Side-chain swaps in a minibinder against BcsS

The target was the cellulose biosynthesis protein BcsS from Oxalobacteraceae, or possibly one domain of it.

Target sequence: MRVSTRYRQPLRTLALSVLPWLLSPAAQAQLSGSAGLLSNYLYRGISLSDAKPAARLALNYDGTAGWYAGGQVVTGQLVGEPHRSAQWTGYAGYAQRLPSGLSWETGVSAYAFPHNSNWSFREVYVGLAGSKLSGRLHYSPDYLGFGERTLYGELNGGSMLAPRVQAFWHGGYLYSRDNALSRRAEARIGLATAHQGWQAQVSLEVTRLRSGTTSGRYGAATTAADGGWPHQFVVTVARAF

Starting binder, 69 residues: MTKEEKEKIIKEVLELAKKYKILEPELSGGMSQFLFTILMLYLDEKNIPMDDISLKDMYDIVDEVFKRL

Modelled complex:
């Protein structure tokens, strides 16, 4: 599989082309976006940037009746691949408020790796969100690189520790019906702040890997001894527009 | 903080949250992290010192913004 320069250039060109459009009054009413840098792109406990820095660009459209759609691109490098790649994500969904005050959602998502199309996959998801805690459950018939049937569950939360200091956490579990070696837990805890339009955070990210899930399957992305508790510190800076 | 001051902040933070909702799925802390992030950005934009707002007020504002969002 070959990633053409066309796919890499659309990532850079998209960012430059979208900025002027987002400054128009009409575009700002219907569309939102963000850009960010990460020291390492950890996706469900696995690095998709080969433990190297990554850039993210995201766009979202919110409709009037609870429908939404959007996507993002994150630069990266997959294990065993001699060249850089990117994760392209697209999603569409529906969200509504329950009488209890919680929000629920359901949707579909697709993940494409143009240079590594065998890693591409699709999911359906459901979620619940409160003001303090939220969660999602994702099902894939063809998960990431190996076509496994998977169920991924996550919980997310945050709290203010002080007026300028926010704590956040995330926990997730990937269950694979087709390969027990793919089953893993991961957690993220961190501190964040925001200042003058910028959001910055630092986190400790920990993954519990099964024995035999070494570099051959996920490469240096985990940086862990087989079956261990790999951990990494990640720094992220982002800005919405 | 008076009820009037808090209500003004809630309304303006709500509009900012609608504008920057794209940040929510990018944040590991989900909706909770998103709402506090938007509040911090709002306070900076309005030059409101964060030392002038209690944690209780911040939680009250975020809870009400969530209800209206």
């Amino acid at each position: 599989m070959r990633v053409s320069t066309r796919y890499r250039q659309p990532l850079r060109t998209l960012a430059l082309s979208v900025l002027p459009w987002l400054l128009s009054p009409a575009a700002q009413a219907q569309l939102s976006g963000s850009a960010g840098l990460l020291s390492n792109y950890l996706y469900r406990g696995i690095s998709l940037s080969d433990a190297k820095p990554a850039a993210r660009l995201a766009l979202n459209y919110d409709g009037t009746a609870g429908w939404y759609a959007g996507g993002q691109v994150v630069t990266g490098q997959l294990v065993g691949e001699p060249h850089r790649s990117a994760q392209w994500t697209g999603y569409a969904g529906y969200a509504q408020r329950l009488p209890s005050g919680l929000s629920w959602e359901t949707g579909v998502s697709a993940y494409a790796f143009p240079h590594n199309s065998n890693w591409s996959f699709r999911e359906v998801y459901v979620g619940l969100a409160g003001s303090k805690l939220s969660g999602r459950l994702h099902y894939s018939p063809d998960y990431l690189g190996f076509g496994e049937r998977t169920l991924y569950g996550e919980l997310n939360g945050g709290s203010m520790l002080a007026p300028r200091v926010q704590a956040f956490w995330h926990g997730g579990y990937l269950y694979s019906r087709d390969n027990a070696l793919s089953r893993r837990a991961e957690a993220r805890i961190g501190l964040a702040t925001a200042h003058q339009g910028w959001q910055a955070q630092v986190s400790l990210e920990v993954t519990r890997l099964r024995s035999g899930t070494t570099s051959g399957r996920y490469g240096a992305a985990t940086t862990a001894a087989d079956g261990g508790w790999p951990h990494q510190f990640v720094v992220t800076v982002a800005r919405a527009f | 903080m008076t009820k009037e001051e808090k209500e003004k902040i809630i309304k303006e933070v709500l509009e900012l949250a609608k504008k920057y909702k794209i940040l929510e799925p990018e944040l590991s802390g989900g909706m909770s992290q998103f709402l506090f992030t938007i509040l911090m950005l709002y306070l900076d934009e309005k030059n409101i010192p964060m030392d002038d707002i209690s944690l209780k007020d911040m939680y009250d504002i975020v809870d009400e913004v969530f209800k209206r969002l």

All structures and binding outcomes here were computed predictions, not measurements.

Trial 1. With F66I, the predicted strength of binding fell. In the binder's third helix, Phe66 had lain against the target's Arg97, Ala129, Gly130 and Ser131, with a backbone hydrogen bond to Arg97. Isoleucine reached only Ser131, and binder Glu24 also lost its salt bridge to target Arg136. A short, branched side chain probably could not cover this patch as a flat ring did. Phe66 stayed.

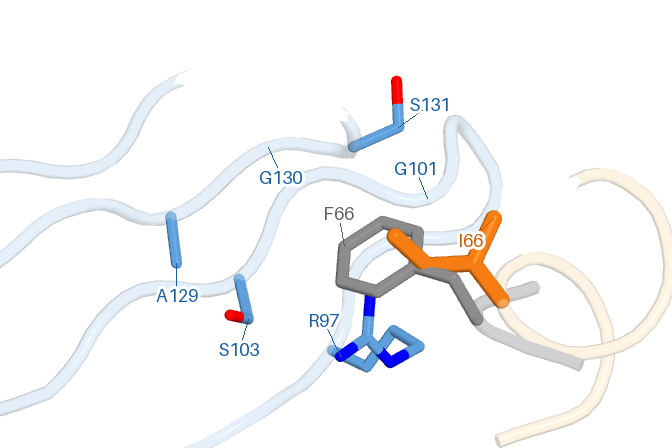
F66I near target Arg97 and Ala129 to Ser131, with the old side chain in gray, the new one in orange and target residues in blue. The close-ups each come from a single predicted structure, whose polar contacts are dashed; a bond that most other predictions lack is treated as absent in the text.

Trial 2. L41V, set against the running best, was predicted to bind less well. Leu41, in the binder's second helix, had touched target Ala194, His195 and Gly197, where a strand runs into a loop. Valine, one carbon shorter, kept only Gly197. Two backbone hydrogen bonds appeared elsewhere but evidently did not make up for the lost reach, and the swap was dropped.

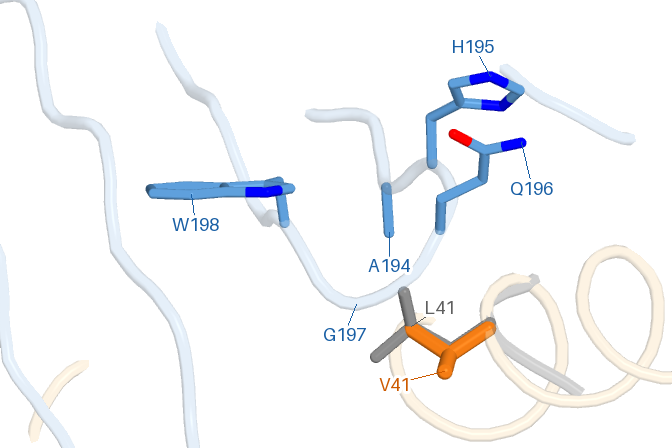
L41V beside target residues Ala194 to Trp198.

Trial 3. Modelling suggested that G29Q with Q33I severely hindered recognition of the target. No reliable bound arrangement emerged, so there were no new contacts to read. The binder's loop residue Gly29 had grazed target Asn156 to Gly158, Phe168 and Trp169, while Gln33, in the second helix, had hydrogen-bonded to target Gln166 and Gln201. Crowding at the glycine or loss of the glutamine's polar side chain could have been responsible. Neither swap was kept.

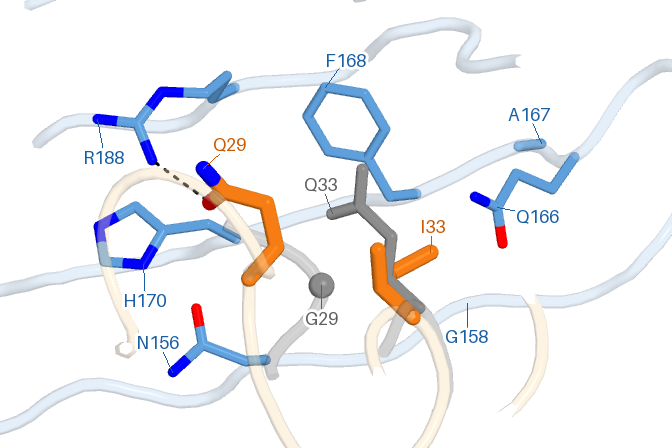
G29Q and Q33I with target Asn156, Gly158, Gln166 and Phe168.

Trial 4. E26M and Q33F together brought a large predicted loss. In the binder's first helix, Glu26 had hydrogen-bonded to target Ser34 and leaned on Arg56, whereas methionine only brushed Arg56. Phe33 sat against target Gln166, Phe168 and Ala192 but made neither of the glutamine's hydrogen bonds. Nearby, binder Ser28 lost its bond to target Arg188. The bulky ring may have displaced that loop, though the two swaps could not be separated. Both were discarded.

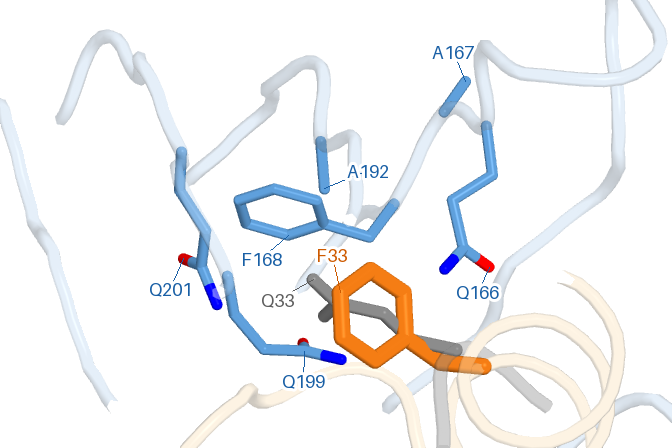
Q33F among target Gln166, Phe168, Ala192 and Gln201.

Trial 5. For the F36Y variant, computed binding grew stronger. Phe36, in the binder's second helix, had rested on target Met160, and tyrosine extended that contact to Ser159. Binder Gly29 also gained a backbone-to-backbone hydrogen bond with target Gly157, while binder Tyr59 lost its packing on Met160. The added hydroxyl had no evident bonding partner, so the benefit may have come from a small shift in how the binder sat. This became the running best.

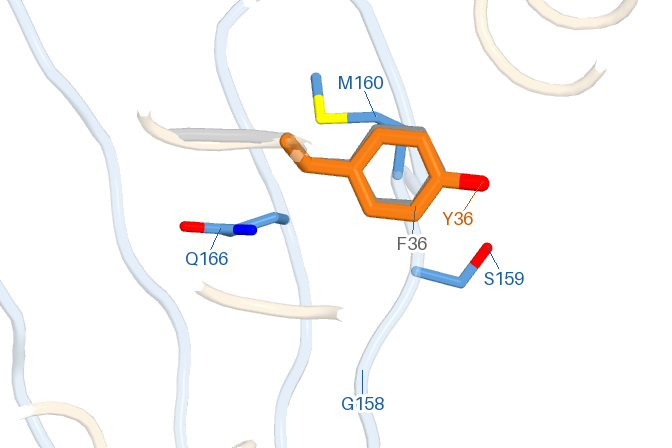
F36Y next to target Ser159 and Met160.

Trial 6. I22E with M58I came out far below the running best in predicted binding. Ile22, in the binder's first helix, had spanned two target strands, covering Ser32 to Ser34 and Ala58 to Asn60, with a backbone hydrogen bond to Ser32. Glutamate lost that bond and touched only Ser32, Gly33 and Asn60. In the third helix, Ile58 hardly reached target Met160, on which the longer methionine had rested. Burying a charge and shortening a hydrophobic side chain were both plausible costs, and the pair was dropped.

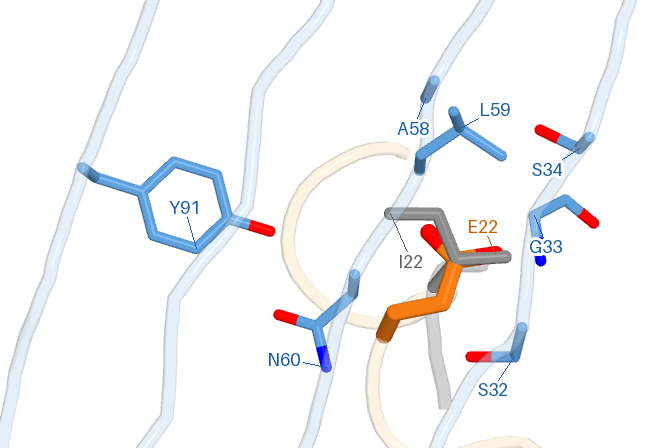
I22E over target Ser32 to Ser34 and Ala58 to Asn60.

Trial 7. The model indicated that D51E with Y59D enhanced recognition of the target. Asp51, in the loop before the binder's third helix, had made no lasting contact, but the longer glutamate formed a salt bridge with target Arg164. Asp59 gave up the tyrosine's hydrogen bond to the backbone of target Met160 and came only lightly against Lys132. Binder Leu35 and Tyr36 picked up target Ser131 and Gln166, respectively. The salt bridge was an attractive explanation, but neither swap was tested alone. Both were carried forward.

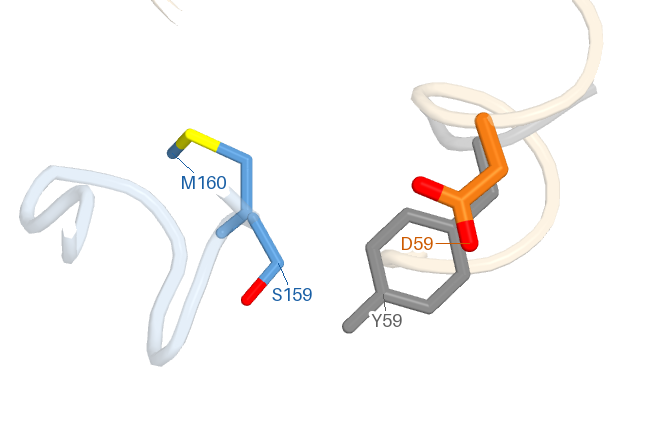
Y59D near target Ser159 and Met160.

Trial 8. The reversal Y36F was neutral in the prediction. Binder Tyr36 had been touching target Met160 and Gln166, and phenylalanine touched Lys132, Ser159 and Met160. The hydroxyl was apparently dispensable in this background, which argued against reading trial 5 as a specific need for tyrosine. The running best kept Tyr36.

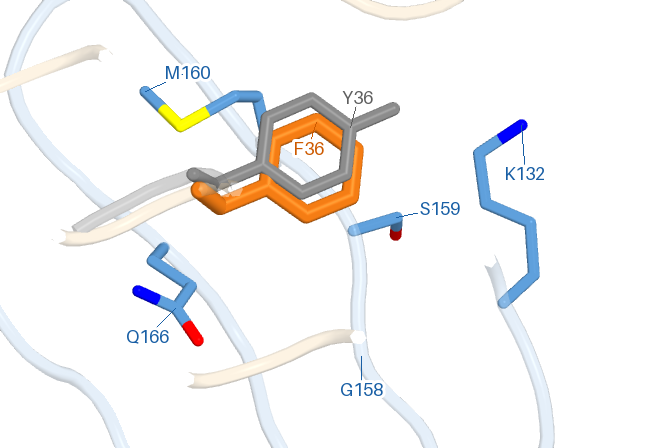
Y36F with target Lys132, Ser159, Met160 and Gln166.

Trial 9. With M40F and D44G, both in the binder's second helix, predicted binding weakened sharply. Phe40 retained the methionine's contacts with target Met160, Arg164 and Thr193 and added Val165, Gln166 and Ala194. Gly44, however, lost the aspartate's hydrogen bonds to target His195 and the Gln196 backbone, and binder Glu51 lost its salt bridge. Glycine may have loosened the helix as well as removing a polar anchor, or the ring may have pushed its neighbours aside. Neither swap was retained.

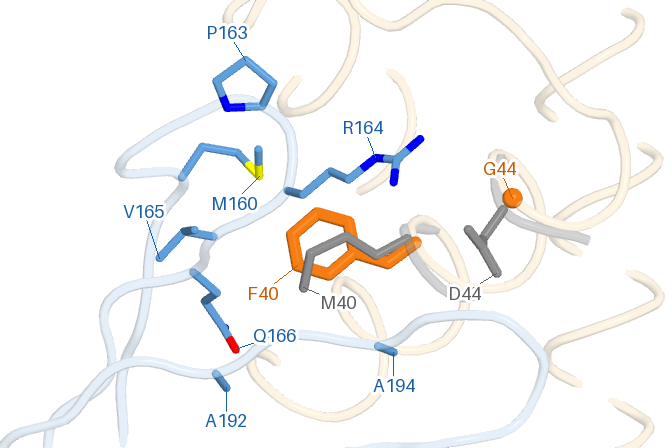
M40F and D44G with target Met160, Arg164, Gln166 and Ala194.

Trial 10. L23I was about equivalent to the running best in modelled binding. Leu23, in the binder's first helix, had touched target Ala240, and isoleucine met Tyr68 instead. Elsewhere, binder Asp44 gained a salt bridge with target Arg164, with no net benefit. One hydrophobic contact seemed to substitute for another, and Leu23 remained.

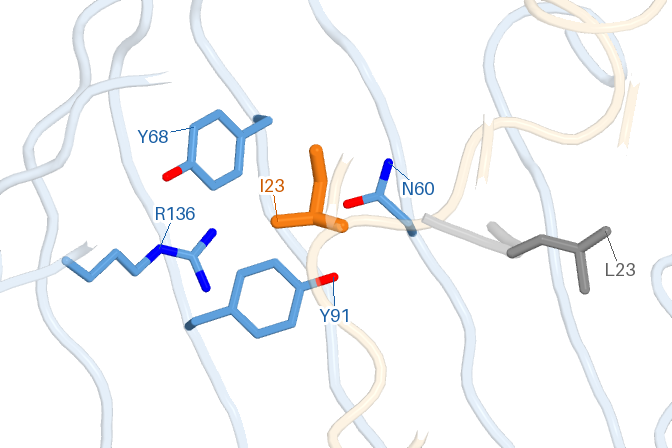
L23I near target Asn60, Tyr68, Tyr91 and Arg136, with the old binder overlaid on the new pose.

Trial 11. According to the model, K18R with Q33M had little effect on recognition of the target. Lys18, in the binder's first helix, had no consistent partner, and arginine merely skimmed target Ala29. Met33 stayed on target Phe168 but lost the hydrogen bonds to Gln166 and Gln201, while binder Thr37 gained one to target Gln199. The glutamine's bonds were therefore not indispensable. A flexible, unbranched chain may have fitted where isoleucine and phenylalanine did not, although all three came with a second swap. The running best was unchanged.

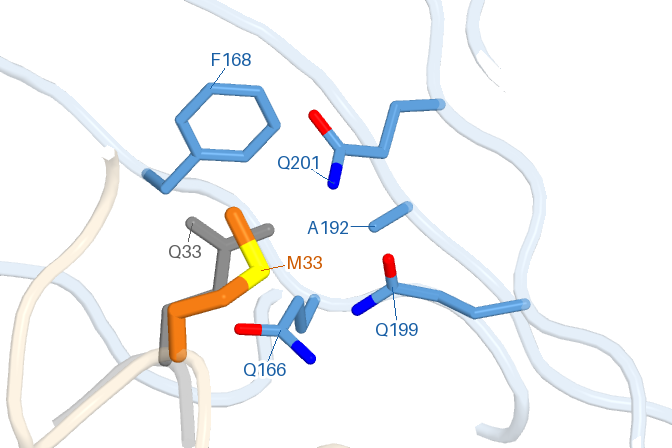
Q33M with target Gln166, Phe168, Gln199 and Gln201.

Trial 12. E26I gave a predicted gain. The binder lost the glutamate's hydrogen bond to target Ser34, but Ile26 still lay against Arg56 and now hydrogen-bonded to it through the backbone. Binder Tyr36 also reached target Lys132. Glu26 had formed no salt bridge with the arginine, so a compact nonpolar group may have covered this spot without the cost of stripping water from a charge. Methionine had hardly engaged Arg56 in trial 4, albeit alongside Q33F. Ile26 joined the running best.

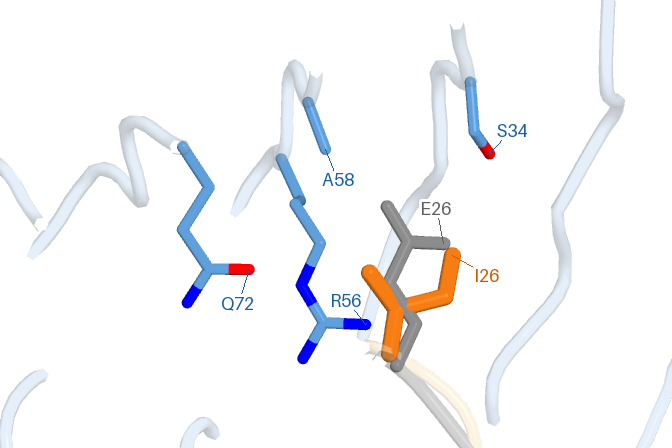
E26I beside target Ser34, Arg56, Ala58 and Gln72.

Trial 13. For L55W with M58G, both in the binder's third helix, the expected strength of binding dropped steeply. Leu55 had touched target Ala162, and tryptophan moved to Leu161. Gly58 left behind the methionine's contacts with target Met160 and Pro163. In the preceding binder loop, Met50 and Glu51 both let go of target Arg164. An oversized ring, a gap left by glycine, or both could have unsettled this corner. The pair was rejected.

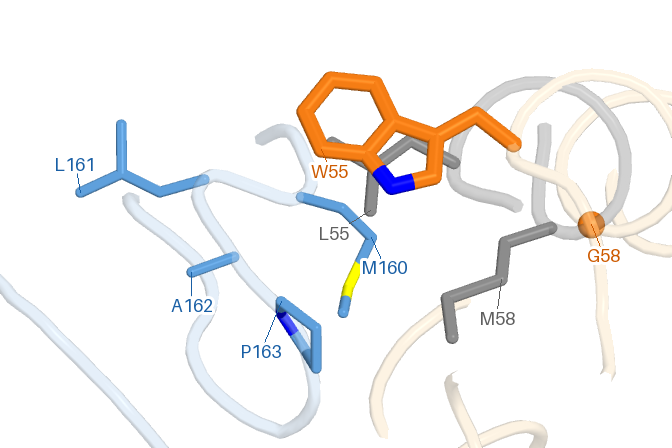
L55W and M58G along target Met160 to Pro163.

Trial 14. P25G left predicted binding about level with the running best. Pro25, in the binder's first helix, had only a glancing contact with target Tyr91, and glycine had no persistent one. Trading the most constrained backbone for the most flexible made little difference here, probably because the position contributed little to the interface. Pro25 was kept.

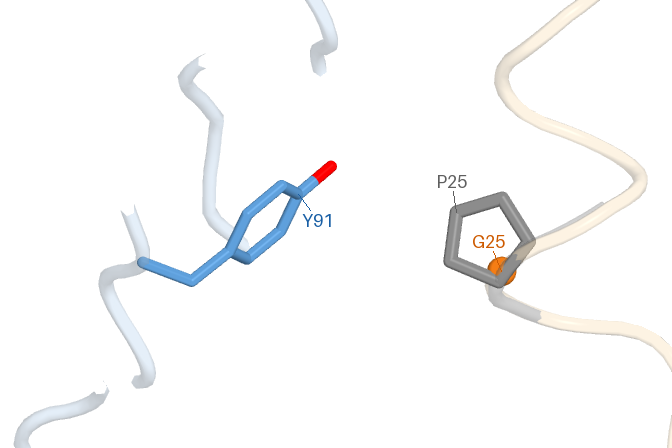
P25G near target Tyr91.

Trial 15. The calculations suggested that L41T with F66S badly impaired recognition of the target, and the binder could no longer be placed with confidence. Leu41 had been resting on target Ala194 and Gly197, and Phe66 on Arg97 and Ala129 to Ser131. Smaller side chains had already cost something at each position in trials 1 and 2. Making both small and polar probably removed two hydrophobic anchors at once, and neither swap was kept.

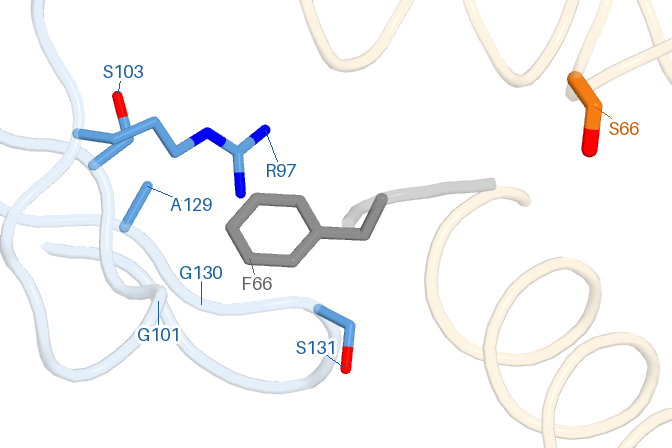
F66S near target Arg97 and Ala129 to Ser131, with the variant overlaid on the earlier design's pose.

Trial 16. Y20H with D44T proved neutral in the model. His20, in the binder's first helix, touched target Ala240 and Phe241 just as tyrosine had. Thr44 lost the hydrogen bond to target His195 but stayed against it, kept the bond to the Gln196 backbone and added another to Gln196 through its own backbone. A short polar side chain thus seemed sufficient, without the charge. Binder Ile26 lost target Arg56 while other packing appeared elsewhere, a caution against attributing too much to that one contact. The running best stood.

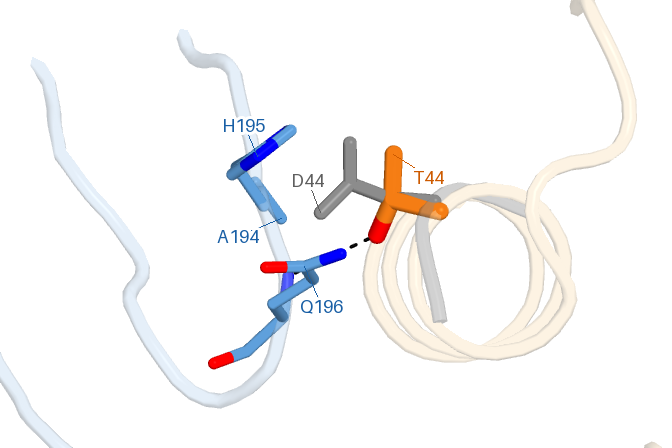
D44T beside target Ala194, His195 and Gln196.

Trial 17. With Y36S, the predicted strength of binding held. Binder Tyr36 had touched target Lys132, Ser159, Met160 and Gln166, and serine kept only Met160. Elsewhere the binder lost hydrogen bonds to target Arg56 and Ser131, gained one to Gln166, and added packing on Ala194 and Leu161. The contacts did not clearly explain why removing the ring cost so little. Tyr36 stayed.

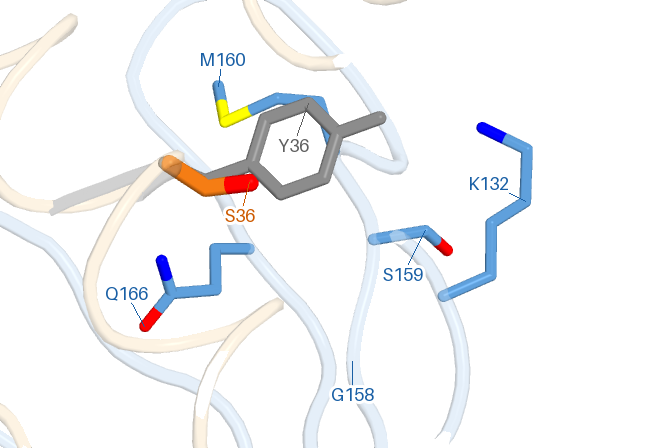
Y36S with target Lys132, Ser159, Met160 and Gln166.

The best design overall came from trial 12 and carried E26I, F36Y, D51E and Y59D. It was predicted to bind far better than the starting binder, with a confidently modelled interface.

Final binder: MTKEEKEKIIKEVLELAKKYKILEPILSGGMSQFLYTILMLYLDEKNIPMEDISLKDMDDIVDEVFKRL

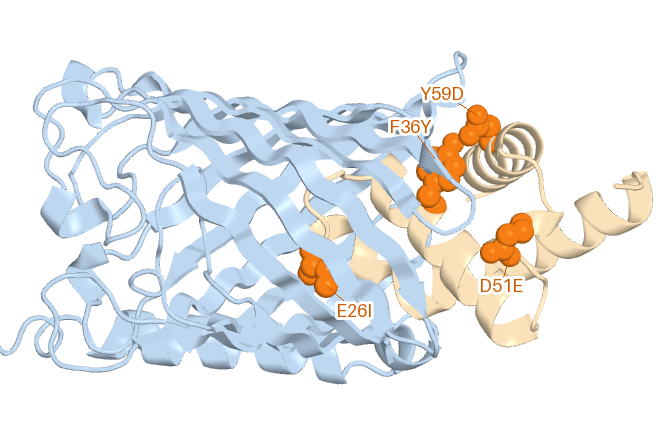
The whole final complex, with the target in pale blue, the binder in pale orange and the side chains that differ from the start as orange spheres.

For this target, the predictions favored hydrophobic side chains with enough reach to cover its strands and adjoining loops. The clearest cases, each supported by a single swap, were binder Phe66 against target Arg97 and Ala129 to Ser131, Leu41 against Ala194 and Gly197, and isoleucine rather than glutamate at binder position 26, beside target Arg56. Paired swaps also pointed, less firmly, to keeping binder Ile22 across the target's Ser32 and Ala58 strands, and Met40, Leu55 and Met58 around target Met160 to Arg164.

Among the binder's polar positions, the predictions favored aspartate or threonine at 44, facing target His195 and Gln196, and the combination of Asp59 with a Glu51 able to reach target Arg164. Position 33, over target Phe168, accommodated glutamine or methionine. Tyrosine helped at 36 when introduced, but phenylalanine and serine later did about as well, and binder positions 18, 20, 23 and 25 tolerated the swaps tried.

The clearest thing to avoid in the binder was shrinking Leu41 or Phe66. Large predicted losses also accompanied a charge at 22, glutamine in place of Gly29, isoleucine or phenylalanine at 33, large rings at 40 or 55, glycine at 44 or 58, isoleucine at 58 and methionine at 26, though each of these was seen only alongside another swap.